A nanobody against the UPF0178 protein C6I21_11755

An aspartate stands on a helix of C6I21_11755, a UPF0178 protein from Alkalicoccus urumqiensis, presenting a negative charge between a leucine and a methionine. This helix is the main surface covered by the starting nanobody. All structures and outcomes here are computational predictions, not measurements.

Target sequence: MSRRSMKKILLDADASPVTKLVLSHCEAMSIPLTVVHSRDHVPRDGWPDWVDVHIVEAGPDAADFQLLAECRRGDLVITGDIGLAALCIGRGAEVLQFKGDRIRPEELDMLLALRYETQKARRRGKYGRGPSARSRDDDDRFARMLQTLTEAWSKGDGDV

Starting nanobody: QVQLQESGGGSVQAGGSLTLSCAASGYTFSSYAMGWFRQAPGKENEGVAAINRSGGSTTYADSVKGRFTISRDNAKDTVYLRMNSLKPEDTAIYYCASIRYDISTGELTIYWGQGTQVTVSS

The predicted pose of the binder on its target:
């Protein structure tokens, strides 16, 4: 075994809009991929044998707890959940959102406060509009940032 | 004791401008992100703008992008919201908030101001 752990990508695959992009990238770059999803979201064709798959019970937070349990320093976590993102960043991981935005530690104060107020409104049932539809530009932005964050991984340490 | 005091609110005609200020005391202001939130009559509290601890990064609600500017002066322990091109739907009580997330403990701390009324008439 090398003196450093191999970096991996962790994907929250429940209703993920980027699963095919991530699979193609990890296959092309020989990057280990861990996916977590509920039993309700098993893909029709299954997962390739090289993917480390964790199936969890349906419900809030189960996938988040599993992703956090698998998360190590230097890993890349792909999630749309700012709360999970904050926990993973605390473990030294990088976080990439489905729209292609990298989350920086210095932004967490702002992002968590805005999320907190939005969740209060939704719990009271007064908020109606969901997220906007995903575009081809979102896919391109995600793919470019994914490449940027992982391009050094094949060269050893991956410290950037 | 942490204190956040908003000022600069008032009544203005549509298309007008106001600048809100929030003076902080009783804690290390530069160690906290700052935000402005508003609550309109009959609506939930919503985030308007936020700025990180150093002032190097900002974010805005879509409804105010291009019209509002958040800034901070860490030497004066003050955060500002410059509001241009005001619309009647901007009418609300505006609150400043001081926000810190501790990555090591997972704790989110929010201190709230008292609020200042902004009224925009057509």
């Amino acid at each position: 075994m090398s003196r450093r752990s191999m970096k991996k990508i962790l994907l929250d695959a429940d209703a993920s809009p980027v699963t095919k992009l991530v699979l193609s990238h990890c296959e092309a770059m020989s990057i280990p991929l861990t996916v977590v999803h509920s039993r309700d979201h098993v893909p029709r064709d299954g997962w390739p044998d090289w993917v480390d798959v964790h199936i969890v019970e349906a419900g809030p937070d189960a996938a988040d707890f599993q992703l956090l349990a698998e998360c190590r320093r230097g890993d890349l976590v792909i999630t749309g959940d700012i709360g999970l993102a904050a926990l993973c960043i605390g473990r030294g991981a990088e976080v990439l959102q489905f729209k292609g935005d990298r989350i920086r530690p210095e932004e967490l104060d702002m992002l968590l406060a805005l999320r907190y107020e939005t969740q209060k409104a939704r719990r009271r049932g007064k908020y109606g509009r969901g997220p906007s539809a995903r575009s081809r530009d979102d896919d391109d932005r995600f793919a470019r940032m994914l490449q940027t964050l992982t391009e050094a991984w094949s060269k050893g340490d991956g410290d950037v | 004791q942490v204190q956040l005091q908003e000022s600069g609110g008032g009544s203005v005609q549509a298309g007008g401008s106001l600048t809100l200020s929030c003076a902080a005391s009783g804690y290390t202001f530069s160690s906290y992100a700052m935000g402005w939130f508003r609550q309109a009559p009959g609506k939930e509290n919503e985030g308007v703008a936020a700025i990180n601890r150093s002032g190097g990064s900002t974010t805005y609600a879509d409804s105010v992008k291009g019209r509002f500017t958040i800034s901070r002066d860490n030497a004066k322990d003050t955060v500002y919201l410059r509001m241009n091109s005001l619309k009647p739907e901007d009418t609300a009580i505006y609150y400043c908030a001081s926000i810190r997330y501790d990555i090591s403990t997972g704790e989110l701390t929010i201190y709230w101001g008292q609020g200042t009324q902004v009224t925009v008439s057509s």

Numbering is sequential along each chain and follows no antibody scheme. The aspartate, target D109, forms a salt bridge with binder R53 and is surrounded by binder A33, I99 and Y101. CDR2 covers target M110, CDR3 lies over target L108, L112 and Y116, and the framework meets target E117. Each round modifies the current lead, initially the starting nanobody, and is compared with it.

In the first round, I103→S is predicted to render the binder less potent. In CDR3, isoleucine rests against target I89 and L108. Serine is small and polar and would probably leave this hydrophobic patch uncovered. The variant has no reliable pose and is set aside.

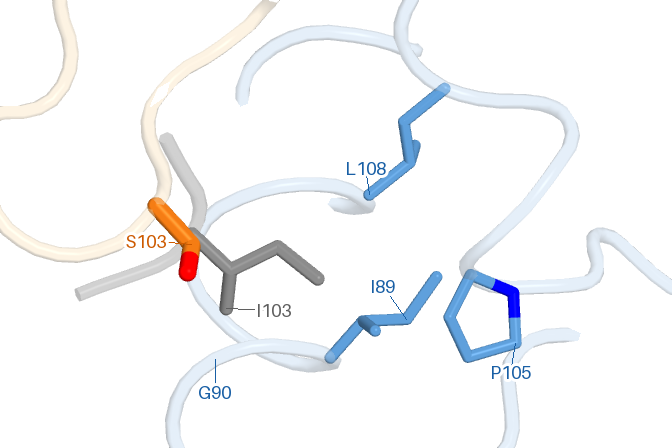
Binder I103→S near target I89, G90, P105 and L108, with the old side chain gray, the new one orange and target residues blue. The close-ups each come from a single predicted structure, whose polar contacts are dashed; some don't hold up in repeat predictions, and the text doesn't count them.

Introducing N52→K and I99→R together sharply lowers the predicted affinity. In the lead, N52 of CDR2 only brushes target E106 and M110, while I99 of CDR3 sits against target D109 and A113. Positive charges might seem suited to this acidic surface, but long, charged side chains need room and are costly to bury. No dependable pose emerges, the blame cannot be divided, and both are dropped.

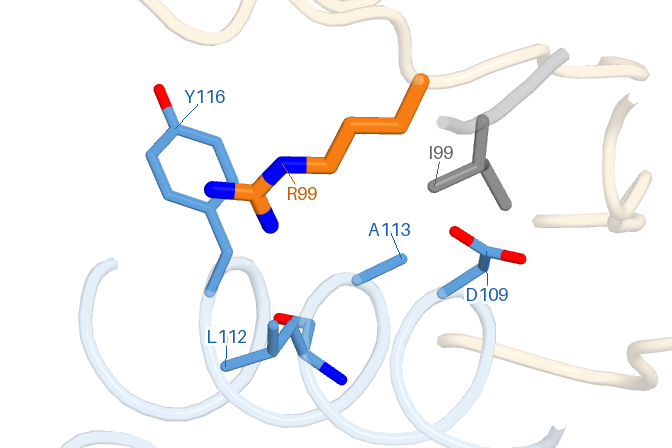
Binder I99→R, laid onto the earlier pose, with target D109, L112, A113 and Y116.

Once S57→I is adopted, the binder is predicted to bind more tightly. Serine at this CDR2 position grazes target E107 and M110, whereas isoleucine presses against both and also reaches target R104 and E106. Charged residues have hydrocarbon stems, and these, with the methionine, plausibly make a good seat for a nonpolar side chain. This variant becomes the current lead.

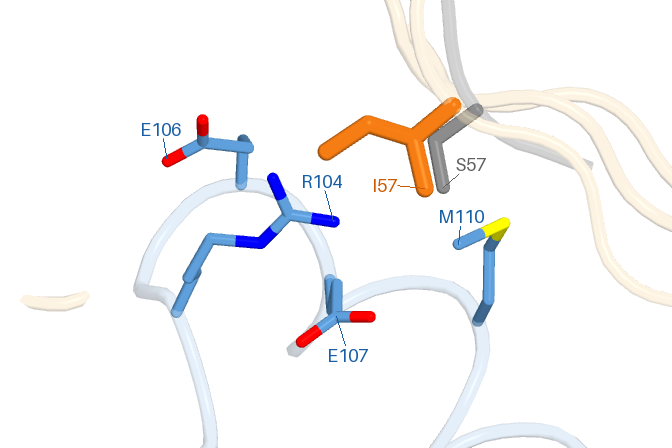
Binder S57→I with target R104, E106, E107 and M110.

R53→N with I103→Y is expected to render the binder far less potent. Asparagine has neither the charge nor the reach to keep the salt bridge to target D109, and tyrosine may be too large for the space isoleucine fills beside target I89, G90 and L108. Either could explain why the model finds no convincing pose, and neither is kept.

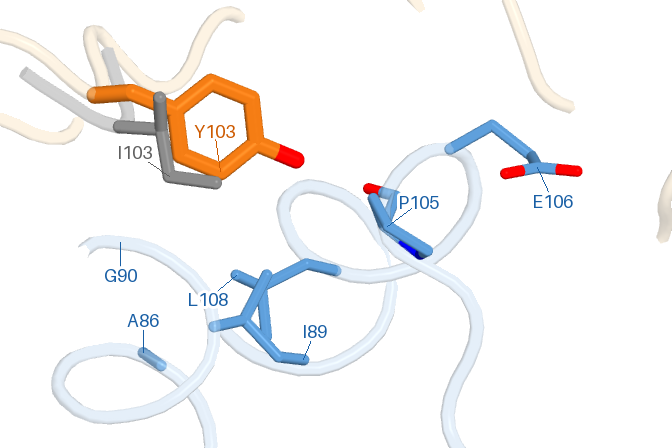
Binder I103→Y with target A86, I89, G90, P105, E106 and L108.

Introducing I51→M lowers the predicted affinity. Both side chains at this CDR2 position make only marginal contact with target M110, so the contacts do not explain the loss. The lead retains isoleucine.

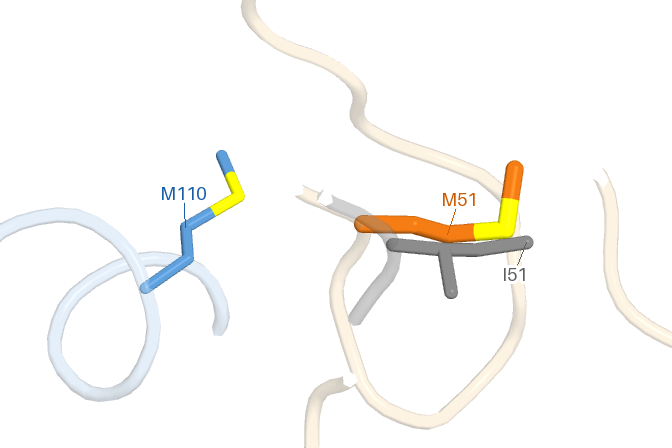
Binder I51→M with target M110.

With R53→N and L108→Y in place, the binder is expected to bind much more loosely. The first again removes the charge paired with target D109, and the second puts an aromatic ring where the CDR3 leucine meets target L112. The variant cannot be placed with confidence and is discarded. It shares R53→N with an earlier loss, which casts suspicion on that substitution without isolating it.

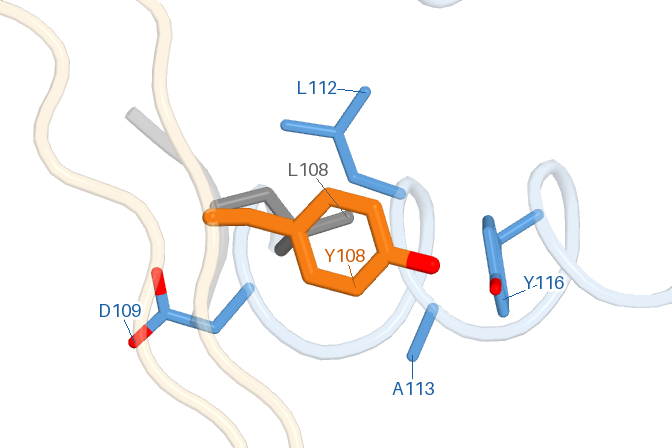
Binder L108→Y with target D109, L112, A113 and Y116.

N52→T is predicted to render the binder more potent. Where asparagine skims target E106 and M110, threonine settles against both. Its compact, branched side chain carries a methyl group, which probably suits the methionine better than a polar amide does. T52 joins I57 in the current lead.

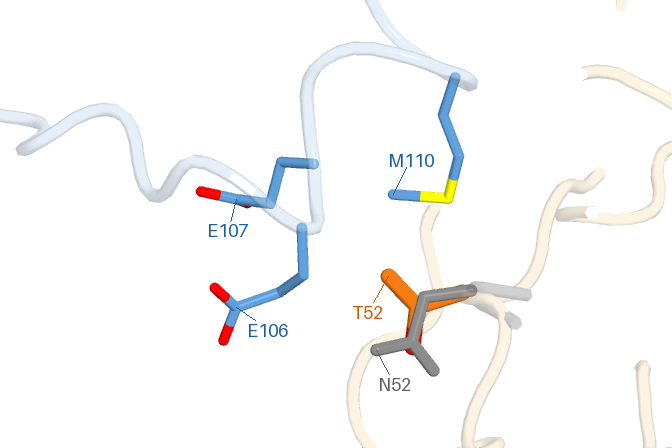
Binder N52→T with target E106, E107 and M110.

Introducing A33→Y greatly lowers the predicted affinity. The CDR1 alanine lies directly against target D109, which binder R53, I99 and Y101 also approach. A tyrosine ring probably cannot fit into so crowded a space. The variant lacks a trustworthy pose, and alanine stays.

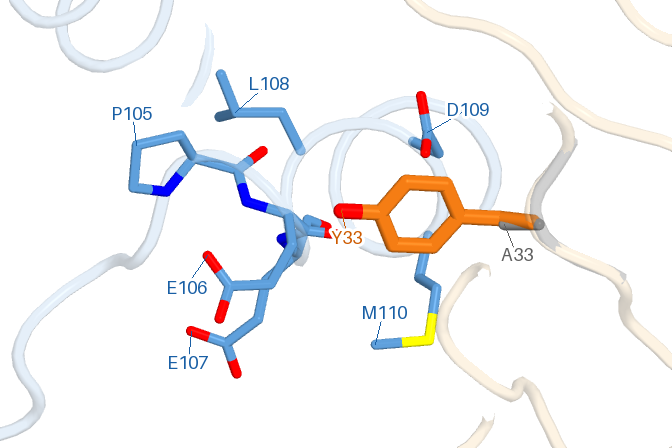
Binder A33→Y, laid onto the earlier pose, with target P105 through M110.

When A50→Y and R53→N are combined, the binder is modelled as binding much more loosely. A50 of CDR2 touches target M110, and a ring there could crowd the methionine. The salt bridge to target D109 is also forfeited, however, so the cost of the tyrosine alone is unknown. No clear pose results, and the lead is unchanged.

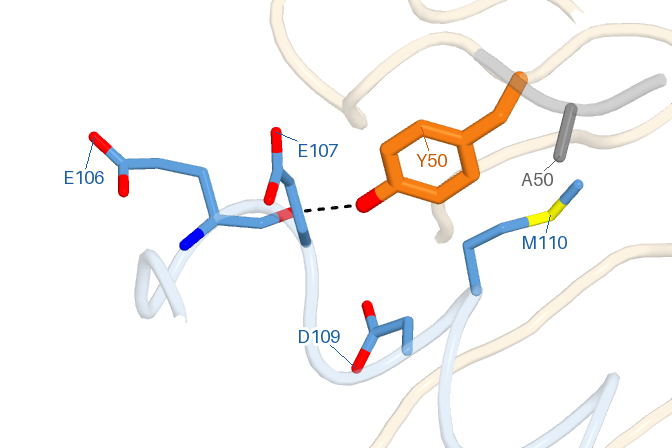
Binder A50→Y with target E106, E107, D109 and M110.

L108→V is expected to render the binder far less potent. Valine is hydrophobic too, but it is a carbon shorter and branches next to the backbone, so it may fall short of target L112, which leucine reaches. With the pose left uncertain, this remains an inference. The substitution is not retained.

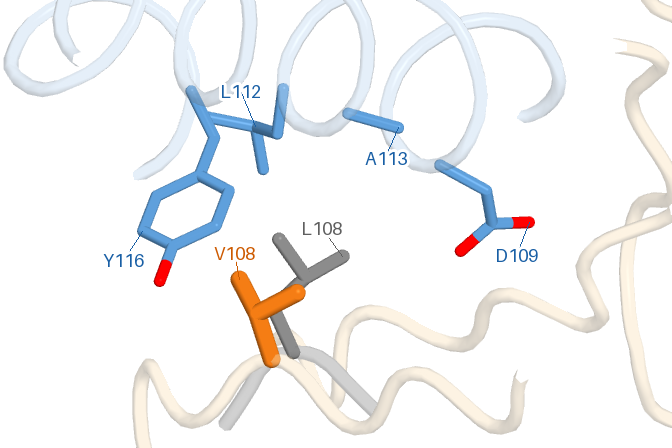
Binder L108→V with target D109, L112, A113 and Y116.

Introducing G106→A and L108→Y together raises the predicted affinity. Binder Y108 keeps the contact with target L112, extends across target A113 and Y116, and forms a hydrogen bond with target E117. Binder A106 lightly touches target L87, where glycine had no steady partner, and may also stiffen CDR3.

The surrounding contacts shift as well. Binder F37, I103 and I110 gain contact with target A113, P105 and E117, respectively. Binder E44 and T52 cease to lie against target K126 and E106, and a hydrogen bond from binder N45 to target E117 is lost. The tyrosine's broad footprint is an attractive explanation for the gain and suggests that its earlier setback came from R53→N, but neither new substitution is tested alone. Both enter the current lead.

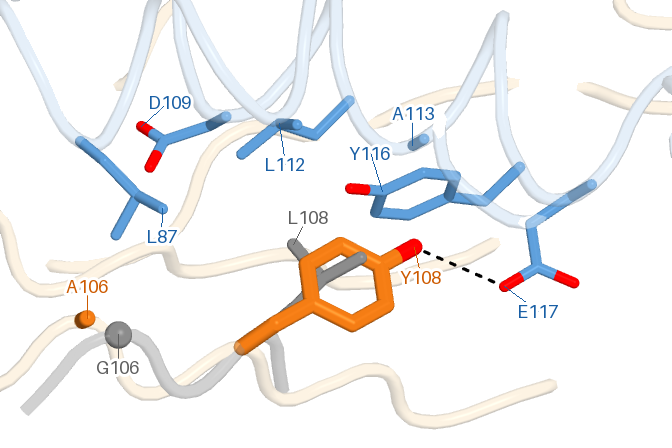
Binder L108→Y and G106→A with target L87, D109, L112, A113, Y116 and E117.

Once I57→W and I110→Y are introduced, the binder is predicted to bind much more loosely. It also takes a different pose. Binder position 57 leaves target E106, E107 and M110 for target A113, while position 110 in CDR3 leaves target E117 for target D101 and E107, forming a hydrogen bond with the latter. One or both rings may be too bulky for the original arrangement, and the new contacts evidently do not compensate. Both isoleucines stay.

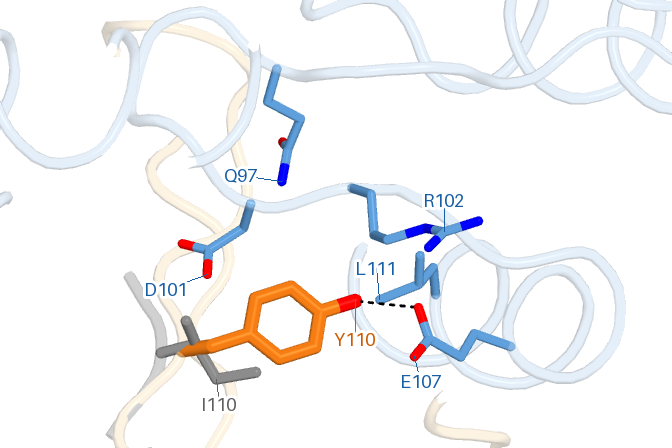
Binder I110→Y, with the old binder laid onto the new pose, near target Q97, D101, R102, E107 and L111.

T59→F with Y101→F is predicted to render the binder less potent. In CDR2, position 59 exchanges target M110 for target L114. In CDR3, phenylalanine preserves the tyrosine's contacts with target A86, L108 and L112, as well as the backbone hydrogen bond to target D109. Uncovering part of the methionine is the more visible change, although the missing hydroxyl could also matter. The pair is not carried forward.

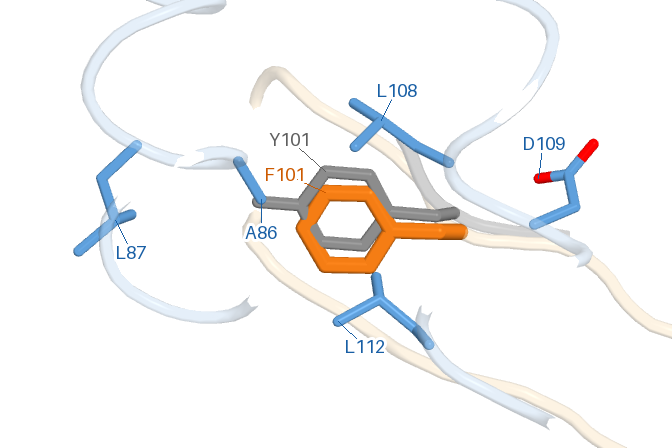
Binder Y101→F with target A86, L87, L108, D109 and L112.

Introducing R53→P steeply lowers the predicted affinity. Proline cannot form the salt bridge to target D109, and no credible pose is found. Its ring may also distort CDR2, but every variant lacking this arginine fares badly, which points to the charge pair as an anchor. Arginine stays.

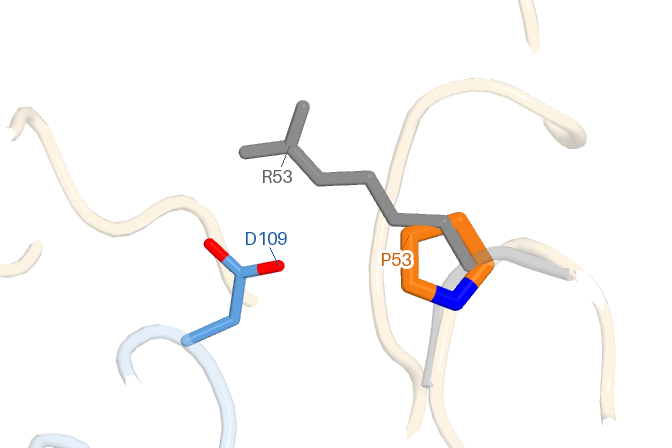
Binder R53→P, laid onto the earlier pose, with target D109.

With I99→Y, the binder is expected to bind much more loosely. Isoleucine fits against target D109 and A113, and the tyrosine variant has no well-defined pose. Together with the earlier variant carrying arginine here, this suggests a space too confined for larger side chains. The lead keeps I99.

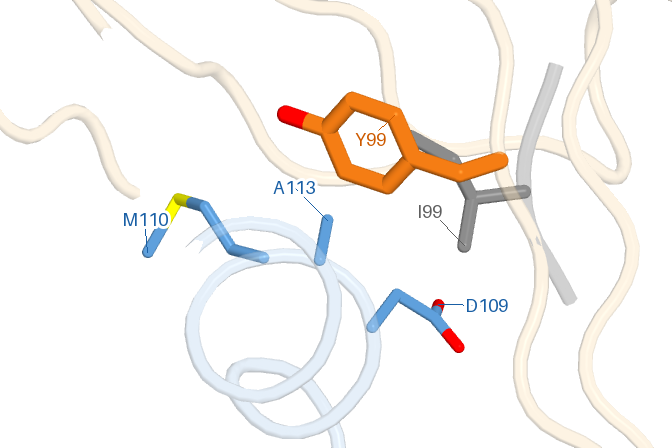
Binder I99→Y with target D109, M110 and A113.

The best design overall carries S57→I, N52→T, G106→A and L108→Y. It is predicted to bind far better than the starting nanobody, though confidence in its modelled interface is only moderate.

Final nanobody: QVQLQESGGGSVQAGGSLTLSCAASGYTFSSYAMGWFRQAPGKENEGVAAITRSGGITTYADSVKGRFTISRDNAKDTVYLRMNSLKPEDTAIYYCASIRYDISTAEYTIYWGQGTQVTVSS

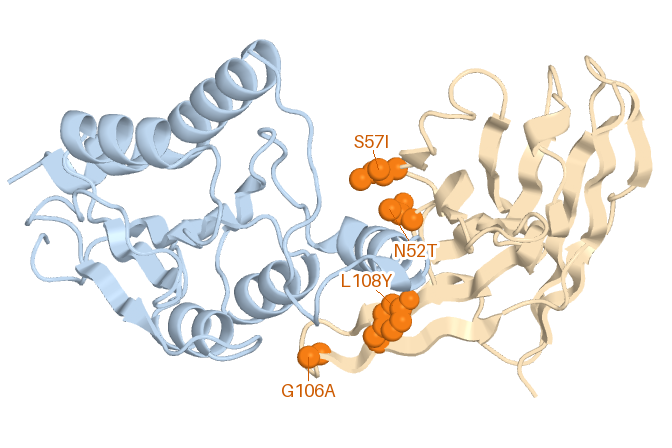
The final complex, with the target pale blue, the binder pale orange and side chains that differ from the start as orange spheres.

The predictions favor a binder that answers target D109 with arginine at position 53 and flanks it with alanine at 33 and isoleucine at 99. Around target M110 they favor modest side chains that offer nonpolar surface: A50, T52, I57 and T59. In CDR3 they favor Y101 and I103 over the hydrophobic patch of target A86, I89 and L108, and tyrosine at 108, accompanied by A106, stretching from target L112 to E117. Binder I110 and framework F37 and W112 complete the cover around target E117.

The same predictions argue against replacing R53, shortening the side chains at binder positions 103 and 108, or forcing rings into positions 33 and 99. Extra bulk at 50, 57, 59, 103 and 110 is also suspect, though tested only in combinations. This target appears to reward one well-placed charge surrounded by closely fitted, mostly nonpolar side chains.